Side-chain replacements in an antibody against ribonuclease VapC

The target is ribonuclease VapC from Katanobacteria: MVIVDTSIIIDHLRQTSPDATLLEKLFATEGEGSIAVSTISVQELYAGKSTLDPVKEGHLTKLLSRLVLIPYSLETAQLAGRLSRDMSGYLRFADAAIAATALLKGCPVATLNVKDFEKIEGLKVYRV

The starting antibody Fv, numbered sequentially along each chain, is: VH: EVQLVESGGGLVQPGGSLRLSCATSGYTFDLTIIHWMRQAPGKGLEWVAGIMDFIGRPSHNQRFMDRFTISVDKSTSTAYMQMNSLRAEDTAVYYCARGSIFRGRNENKLQEVWGQGTLVTVSS VL: DIQMTQSPSSLSASVGDRVTITCRASQDISGFLNWYQQKPGKAPKLLIYYADTLASGVPSRFSGSGSGTDYTLTISSLQPEDFATYYCQQDYEFPQTFGQGTKVEIK

Here is the predicted structure of the unmutated complex.
């Protein structure tokens, strides 16, 4: 299972190129049942103004239906809080939540922000 | 002051077993990794295994994964390495070391601390 | 596994000399490269982490540089207490791996 961060989803939704997105490459390589997203990323996506447009929101909900959704648990939130406390200045709030999810699941993270996640030893960063 | 103390080394015959302990004290952090390294007499350093003590998930060097296993007991702040089917080439000083899981620049980075080492001798 | 190759295996230098030790990784390690000093009968001591960042309490005569596959430890003015063996280590991925070491001897 590979956990995608919000950046991977935003990249896919904004692409106008005919080339396959990183998310589409992940689906092809790992299979659709193996690509997961945290509900923290869903919150970030819905904070965007694009969800005011029914057509764009429809594309988002269709995309989310192809992903395994991981609820943000108490255990995950506690670990994310420790990461935010101890990595001051390295991780955004949502990135700490995604890193904690991946650490607890023992899964790699796919992200466009590789440098930030790579600084956590034991956290696998998916390499395309 | 953070301290690590290895114990459980000694003389053992080939095919025997030992359990090494790494007792830790003098700190209050919880996002750390404990490493085991070894150094044969007159040789370089070799990484054996590591464990993120906050979730207890180990990583093993494949060269040892069928004979050496590591664990942590959070209640006693002690890491363990069980060594089975020992061979003469396993003769080394074994070190434990503890540091932050953060390997980038960090002004609050936990200082890495090593134990003194414990000698394991595998000889007939 | 990522192989780490140090050069030279040993060197002799005088107090005050500039000493350079190199380390090559078998693949790109993105700067996740540490340098250790080890004196006889003692545990290794971390000098440099993340290619170029001094560990706490390490003298400023030590410096690290490099990227990708090629990394360098420099001692700008060798002191008598710098007689030791130096190791590079990658912590980019498990298993972590060390170079074979460089023994620095004072003439």
């Amino acid at each position: 299972m590979v956990i995608v961060d919000t950046s991977i989803i935003i990249d896919h939704l904004r692409q106008t190129s005919p080339d396959a997105t990183l998310l589409e490459k992940l689906f092809a390589t790992e299979g659709e049942g193996s690509i997961a997203v945290s509900t923290i990323s869903v919150q970030e996506l819905y904070a965007g103004k694009s969800t005011l447009d029914p057509v764009k929101e429809g594309h988002l909900t269709k995309l989310l239906s192809r992903l395994v959704l991981i609820p943000y648990s108490l255990e995950t939130a506690q670990l994310a809080g420790r990461l935010s406390r101890d990595m001051s200045g390295y991780l955004r709030f949502a990135d700490a939540a995604i890193a904690a999810t991946a650490l607890l699941k023992g899964c790699p993270v796919a992200t466009l922000n590789v440098k930030d996640f790579e600084k956590i030893e034991g956290l696998k960063v998916y390499r395309v | 002051e953070v301290q690590l103390v290895e114990s459980g080394g000694g003389l053992v015959q080939p095919g025997g077993s030992l359990r090494l302990s790494c007792a830790t004290s003098g700190y209050t952090f919880d996002l750390t990794i404990i490493h085991w390294m070894r150094q044969a007499p007159g040789k370089g350093l070799e990484w054996v295994a590591g464990i993120m003590d906050f979730i207890g998930r180990p990583s093993h060097n494949q060269r040892f994964m069928d004979r050496f296993t590591i664990s942590v007991d959070k209640s006693t702040s002690t890491a363990y390495m069980q060594m089975n089917s020992l061979r003469a080439e396993d003769t080394a000083v074994y070190y434990c070391a503890r540091g932050s899981i953060f390997r980038g620049r960090n002004e609050n980075k936990l200082q890495e601390v090593w134990g003194q080492g414990t000698l394991v001798t595998v000889s007939s | 596994d990522i192989q780490m190759t140090q050069s030279p295996s040993s060197l002799s230098a005088s107090v005050g000399d500039r000493v350079t030790i190199t380390c090559r990784a078998s693949q790109d390690i993105s700067g996740f490269l540490n340098w250790y000093q080890q004196k006889p009968g003692k545990a290794p001591k971390l000098l440099i982490y993340y290619a170029d960042t001094l560990a706490s309490g390490v003298p400023s005569r030590f410096s690290g540089s490099g990227s990708g596959t090629d990394y360098t430890l420099t001692i700008s003015s060798l002191q008598p207490e710098d007689f030791a063996t130096y190791y590079c280590q990658q912590d980019y991925e498990f298993p972590q791996t060390f170079g074979q070491g460089t023994k620095v001897e004072i003439k």

All structures and binding outcomes here are computational predictions, and none has been measured.

The first mutant is heavy R57I + light Y92Q. Heavy R57 hydrogen-bonds to the backbone of target L103 and rests against G106, while light Y92 lies against target R127 and hydrogen-bonds to it. Predicted affinity falls sharply, and the starting design remains the incumbent. The mutant cannot be placed reliably on the target, so its contacts are unknown and neither replacement can be singled out.

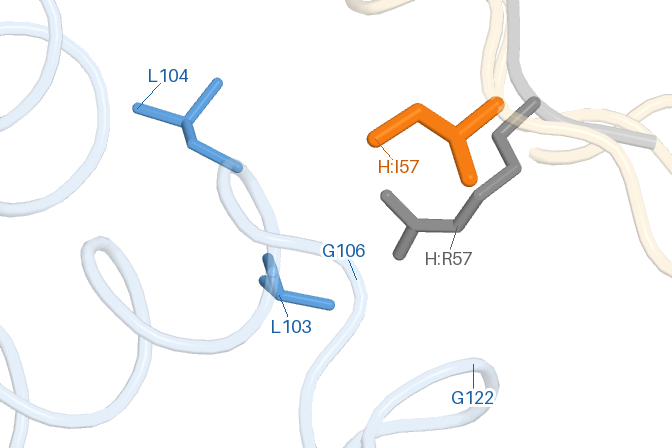
Heavy R57I beside target L103, L104, G106 and G122, with the old side chain gray, the new one orange and target residues blue. Throughout, dashed lines are the polar contacts of just the one model drawn; the text follows the consensus of the predictions, so the two can differ.

In heavy R103K + light D91Y, the original arginine hydrogen-bonds to the backbone of target E118 and K119, and the aspartate sits near target E121. The result is a predicted gain, and this mutant becomes the incumbent. Heavy K103 keeps those bonds and adds contact with target I120, while light Y91 only grazes E121. Closer packing and relief of repulsion between acids may both help, outweighing the loss of heavy D30's salt bridge to target R82 and heavy N106's hydrogen bond to target D86.

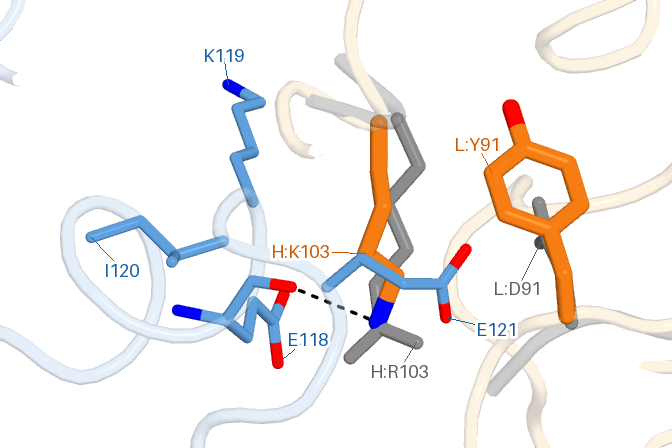
Heavy R103K + light D91Y with target E118, K119, I120 and E121.

Next comes heavy H35K + heavy R57G. The histidine brushes target E121, and the arginine, in the incumbent, hydrogen-bonds to the backbone of target L104 and touches G106. Predicted binding is about the same, so the incumbent stays. Neither new residue makes a lasting contact, which suggests that the interactions of heavy R57 are dispensable in this setting.

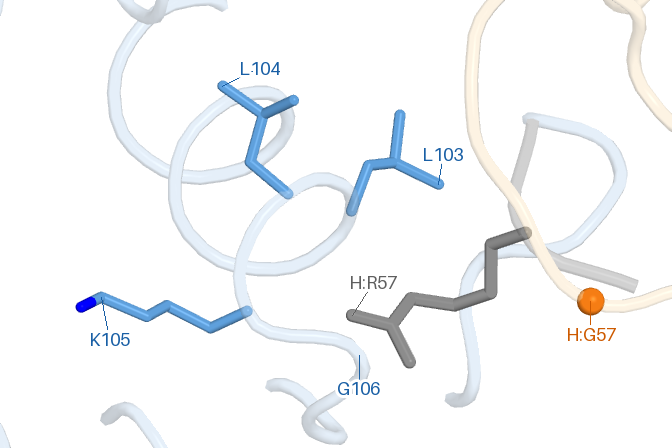
Heavy R57G near target L103, L104, K105 and G106.

Heavy I55D + light F32L replaces an isoleucine at the edge of target L79, L103 and L104, and a phenylalanine lying across target E118 and K119. This mutant is predicted to bind more weakly and is dropped. Heavy D55 skims target L103, and light L32 holds E118 but loses K119. A charge beside leucines and the missing ring are both plausible costs, which new contacts elsewhere apparently fail to repay.

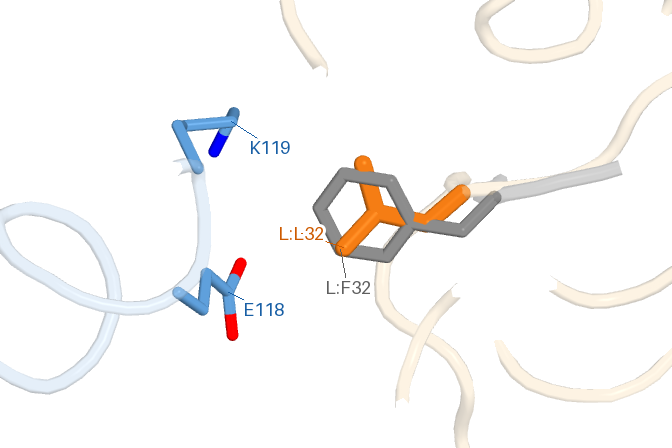
Light F32L beside target E118 and K119.

Heavy G104S + light F32I changes the same ring over target E118 and K119, along with a CDR-H3 glycine that just reaches K119. A large predicted loss follows, leaving the incumbent in place. Heavy S104 has no stable contact, light I32 hardly meets target E118, and heavy F102 shifts from target Y90 and K119 toward L83 and D86. A branched side chain may substitute poorly for a flat ring, and the serine may also alter the loop.

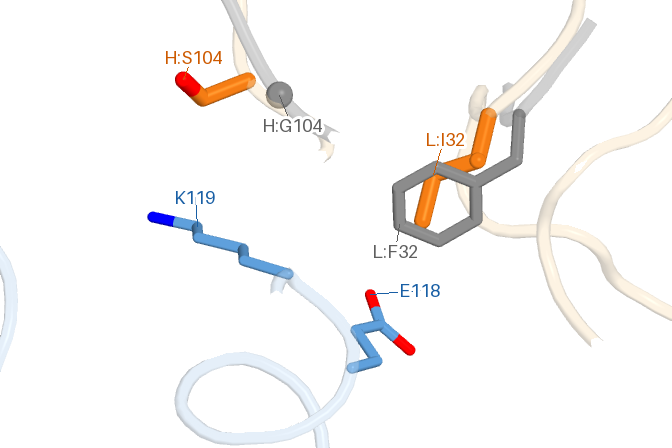
Heavy G104S + light F32I with target E118 and K119.

In heavy G104L + light Q96H, the glycine bordering target K119 is replaced together with a glutamine that hydrogen-bonds to target E121. Predicted affinity rises, and both replacements join the incumbent. Heavy L104 nestles against target Y90 and K119, light H96 preserves the bond to E121, and light Y92 gains contact with target E118. Leucine probably fills space beside the tyrosine ring and the lysine's hydrocarbon stem, though the histidine may share the credit.

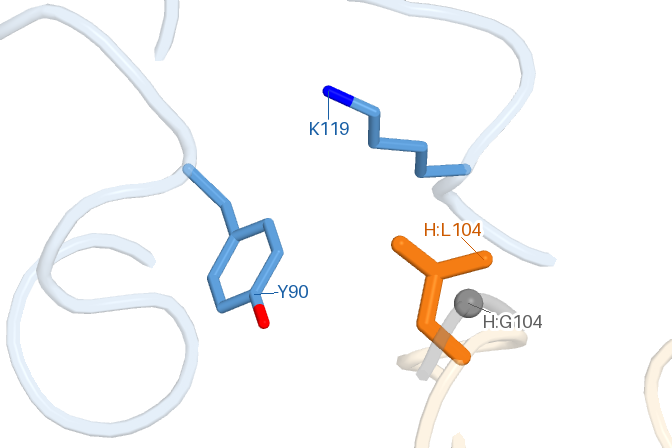
Heavy G104L beside target Y90 and K119.

Heavy F102L + heavy E107R alters a ring that rests on target M87 and Y90 and a glutamate with no regular partner on the target. The prediction hardly moves, and neither replacement is kept. Heavy L102 touches target D86 and M87, while heavy R107 stays unengaged. New polar links, from light S30 to target E118 and from light E93 to target R127, may offset lost packing.

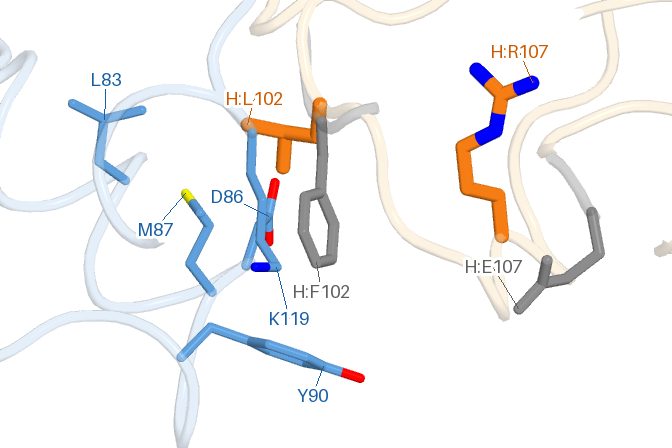
Heavy F102L + heavy E107R with target L83, D86, M87, Y90 and K119.

The next mutant is heavy F54Y + light Y92L, where the old rings lie against target L79 and E118, respectively. It is predicted to bind about as well as the incumbent, which is retained. Both contacts survive, and heavy Y54 adds a hydrogen bond to target R82. Such a bond may bring little net benefit, because its partners must give up bonds to water.

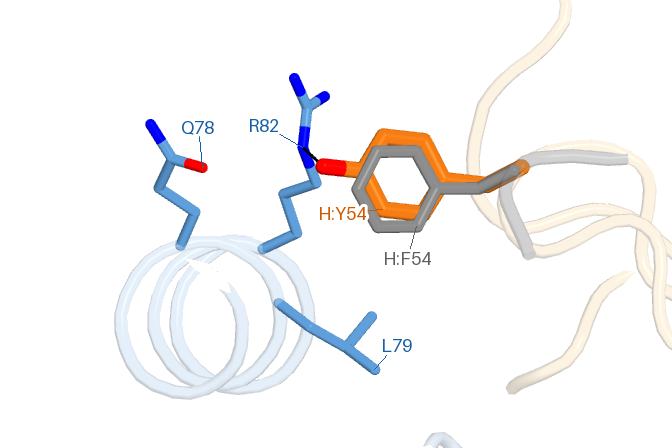
Heavy F54Y near target Q78, L79 and R82.

Heavy F29M + light F32M exchanges two phenylalanines for methionine. The heavy one has no consistent target contact, and the light one covers target E118 and K119. The pair brings a predicted loss and is set aside. Light M32 still reaches both residues, so its contacts do not explain the result. A flexible chain may support them less well than a ring, or heavy M29 may unsettle CDR-H1, where heavy I33 loses touch with target E121.

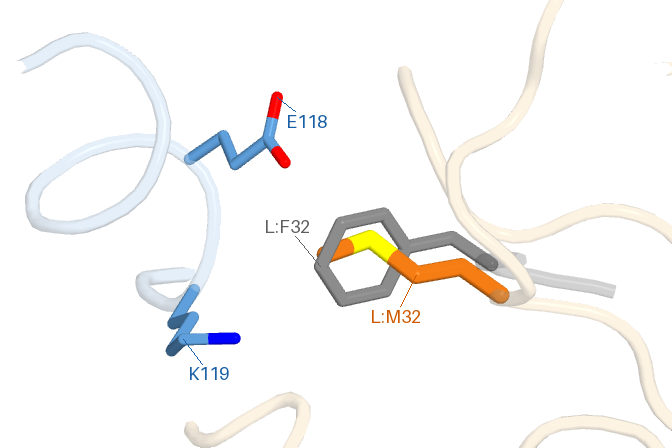
Light F32M beside target E118 and K119.

In heavy E107R + light Y92D, the glutamate starts without a firm contact and the tyrosine leans on target E118. Predicted affinity falls, so the incumbent stands. Neither new side chain engages the target. Since heavy E107R appeared earlier in a neutral pair, light D92 is the likelier cause: it gives up packing that leucine preserved and puts a negative charge in the neighborhood of target E118.

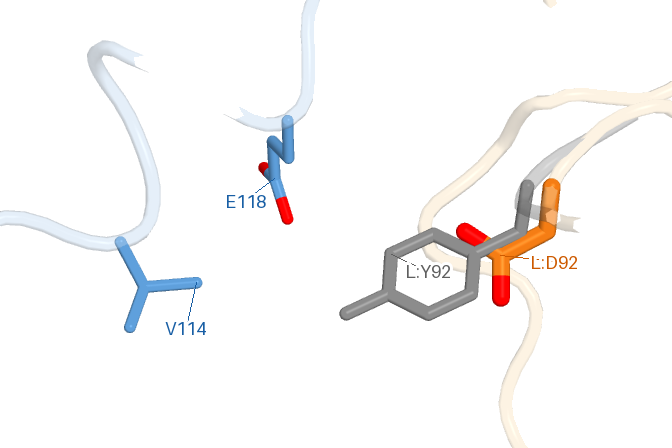
Light Y92D with target V114 and E118.

Heavy I101L + heavy F102Y makes two conservative replacements in CDR-H3. The isoleucine fits against target I120 and E121 and shares a main-chain hydrogen bond with E121, while the phenylalanine meets target M87 and Y90. Weaker binding is predicted, and the mutant is discarded. Heavy L101 keeps the bond but loses the packing, and heavy Y102 retains the ring's contacts. Heavy F54, I55 and L104 also lose contacts, suggesting that small changes of shape loosen the wider fit.

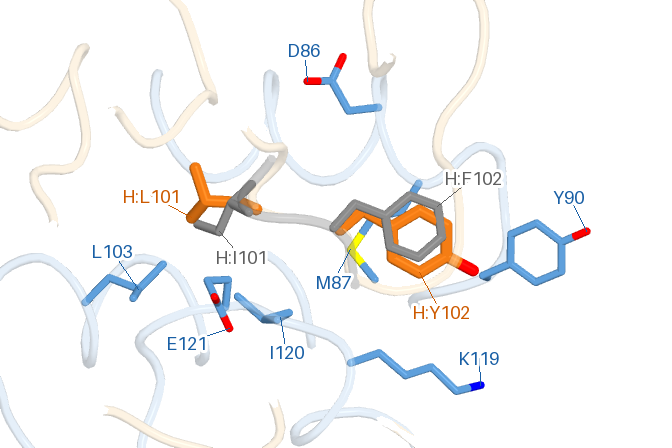
Heavy I101L + heavy F102Y among target residues including M87, Y90, I120 and E121.

Heavy F29S + heavy D30R replaces a phenylalanine lacking a target partner and an aspartate that forms a salt bridge with target R85 while lying near D86. The outcome is a predicted loss, and the incumbent holds. Heavy R30 contacts target D86, and the backbone of heavy S29 hydrogen-bonds to target R85. Reversing the charge removes one repulsion but sacrifices the salt bridge, probably a poor trade, although losing the ring could also disturb the loop.

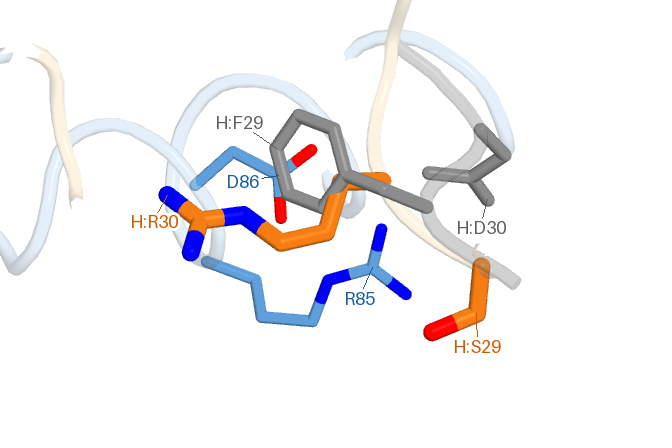
Heavy F29S + heavy D30R near target R85 and D86, with the old binder superimposed on the new pose.

Heavy I101M + heavy F102L again changes the isoleucine on target I120 and E121 and the ring on target M87 and Y90. Predicted affinity is essentially level, and the pair is not adopted. Heavy M101 keeps the main-chain bond and now reaches target L103, while heavy L102 meets target D86 and M87. The new packing seems roughly to balance what is lost.

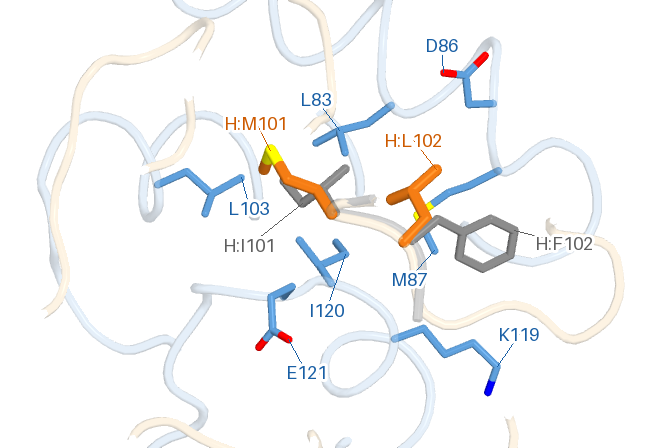
Heavy I101M + heavy F102L among target residues including D86, M87, L103, I120 and E121.

Heavy L104A + light F32N changes two neighbors of target K119, the leucine also touching target Y90 and the phenylalanine target E118. The mutant is predicted to bind more weakly and goes no further. Heavy A104 retains only K119, and light N32 makes no persistent contact. The smaller side chains probably leave this patch poorly covered, though their separate effects are unknown.

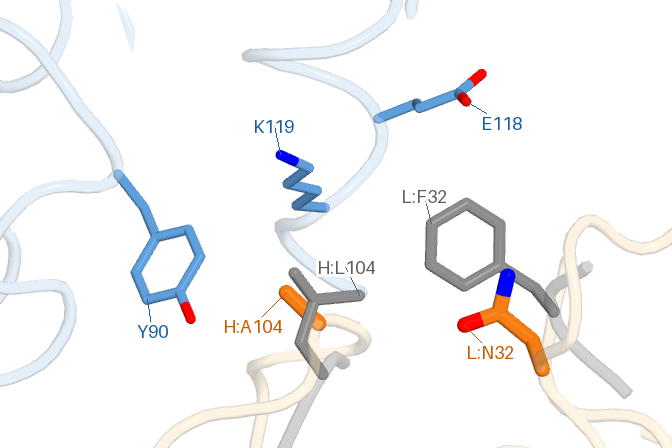
Heavy L104A + light F32N with target Y90, E118 and K119.

In heavy F102H + light Y91I, the old phenylalanine sits on target M87 and Y90, and the tyrosine lightly touches target E121. Predicted affinity falls, leaving the incumbent unchanged. Heavy H102 keeps target M87 and hydrogen-bonds to the backbone of D86 but leaves Y90, while light I91 still grazes E121. Leucine at heavy 102 also left Y90 in neutral mutants, so histidine's polarity or the removal of the light-chain ring is a likelier explanation.

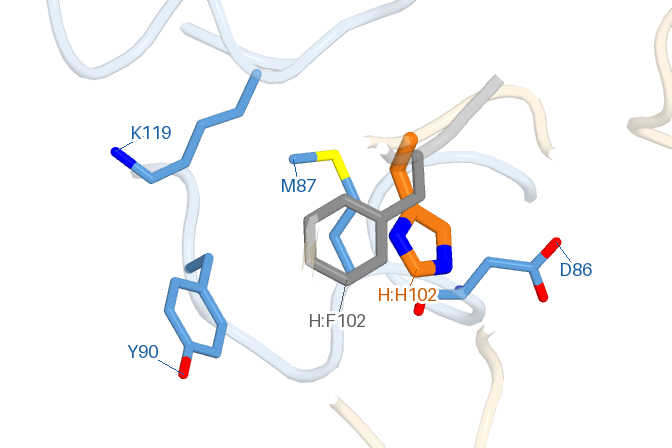
Heavy F102H beside target D86, M87, Y90 and K119.

The best design carries heavy R103K + heavy G104L + light D91Y + light Q96H and is predicted, with a confidently modelled interface, to bind much more tightly than the start: VH: EVQLVESGGGLVQPGGSLRLSCATSGYTFDLTIIHWMRQAPGKGLEWVAGIMDFIGRPSHNQRFMDRFTISVDKSTSTAYMQMNSLRAEDTAVYYCARGSIFKLRNENKLQEVWGQGTLVTVSS VL: DIQMTQSPSSLSASVGDRVTITCRASQDISGFLNWYQQKPGKAPKLLIYYADTLASGVPSRFSGSGSGTDYTLTISSLQPEDFATYYCQQYYEFPHTFGQGTKVEIK

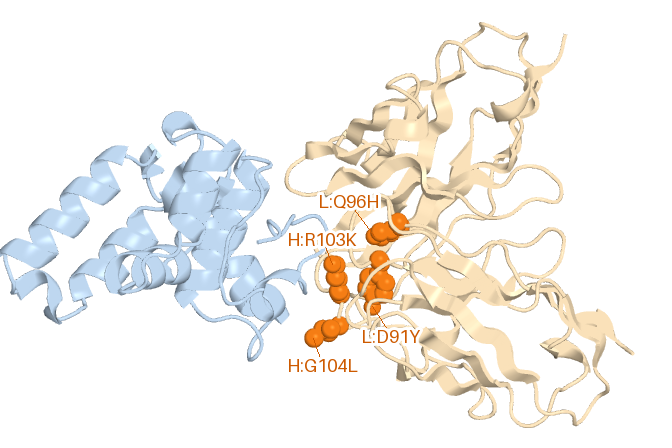
The final complex, with the target pale blue, the binder pale orange and side chains that differ from the start as orange spheres.

The predictions favor a binder centered on target E118 through E121. Heavy I101 and K103 hold this stretch through backbone hydrogen bonds and packing, while heavy I33, light F94 and the hydrogen-bonding light H96 surround target E121. The preferred neighbors are a bulky hydrophobic residue at heavy 104, reaching target Y90 and K119, and an uncharged tyrosine at light 91. Light 32 appears to need its aromatic ring, since every mutant lacking it shows a predicted loss. Heavy 102 accepts phenylalanine or leucine against target M87, and light 92 accepts tyrosine or leucine against target E118.

Farther out, the favored design keeps hydrophobic residues at heavy 31, 52, 54 and 55 against target L79, L83, L103 and L104, and an acid at heavy 30 for target R85. The predictions discourage acids at heavy 55, light 91 and light 92, charge reversal at heavy 30, and giving up hydrophobic packing for an extra hydrogen bond. Because the replacements all come in pairs, each preference at a single position remains an inference.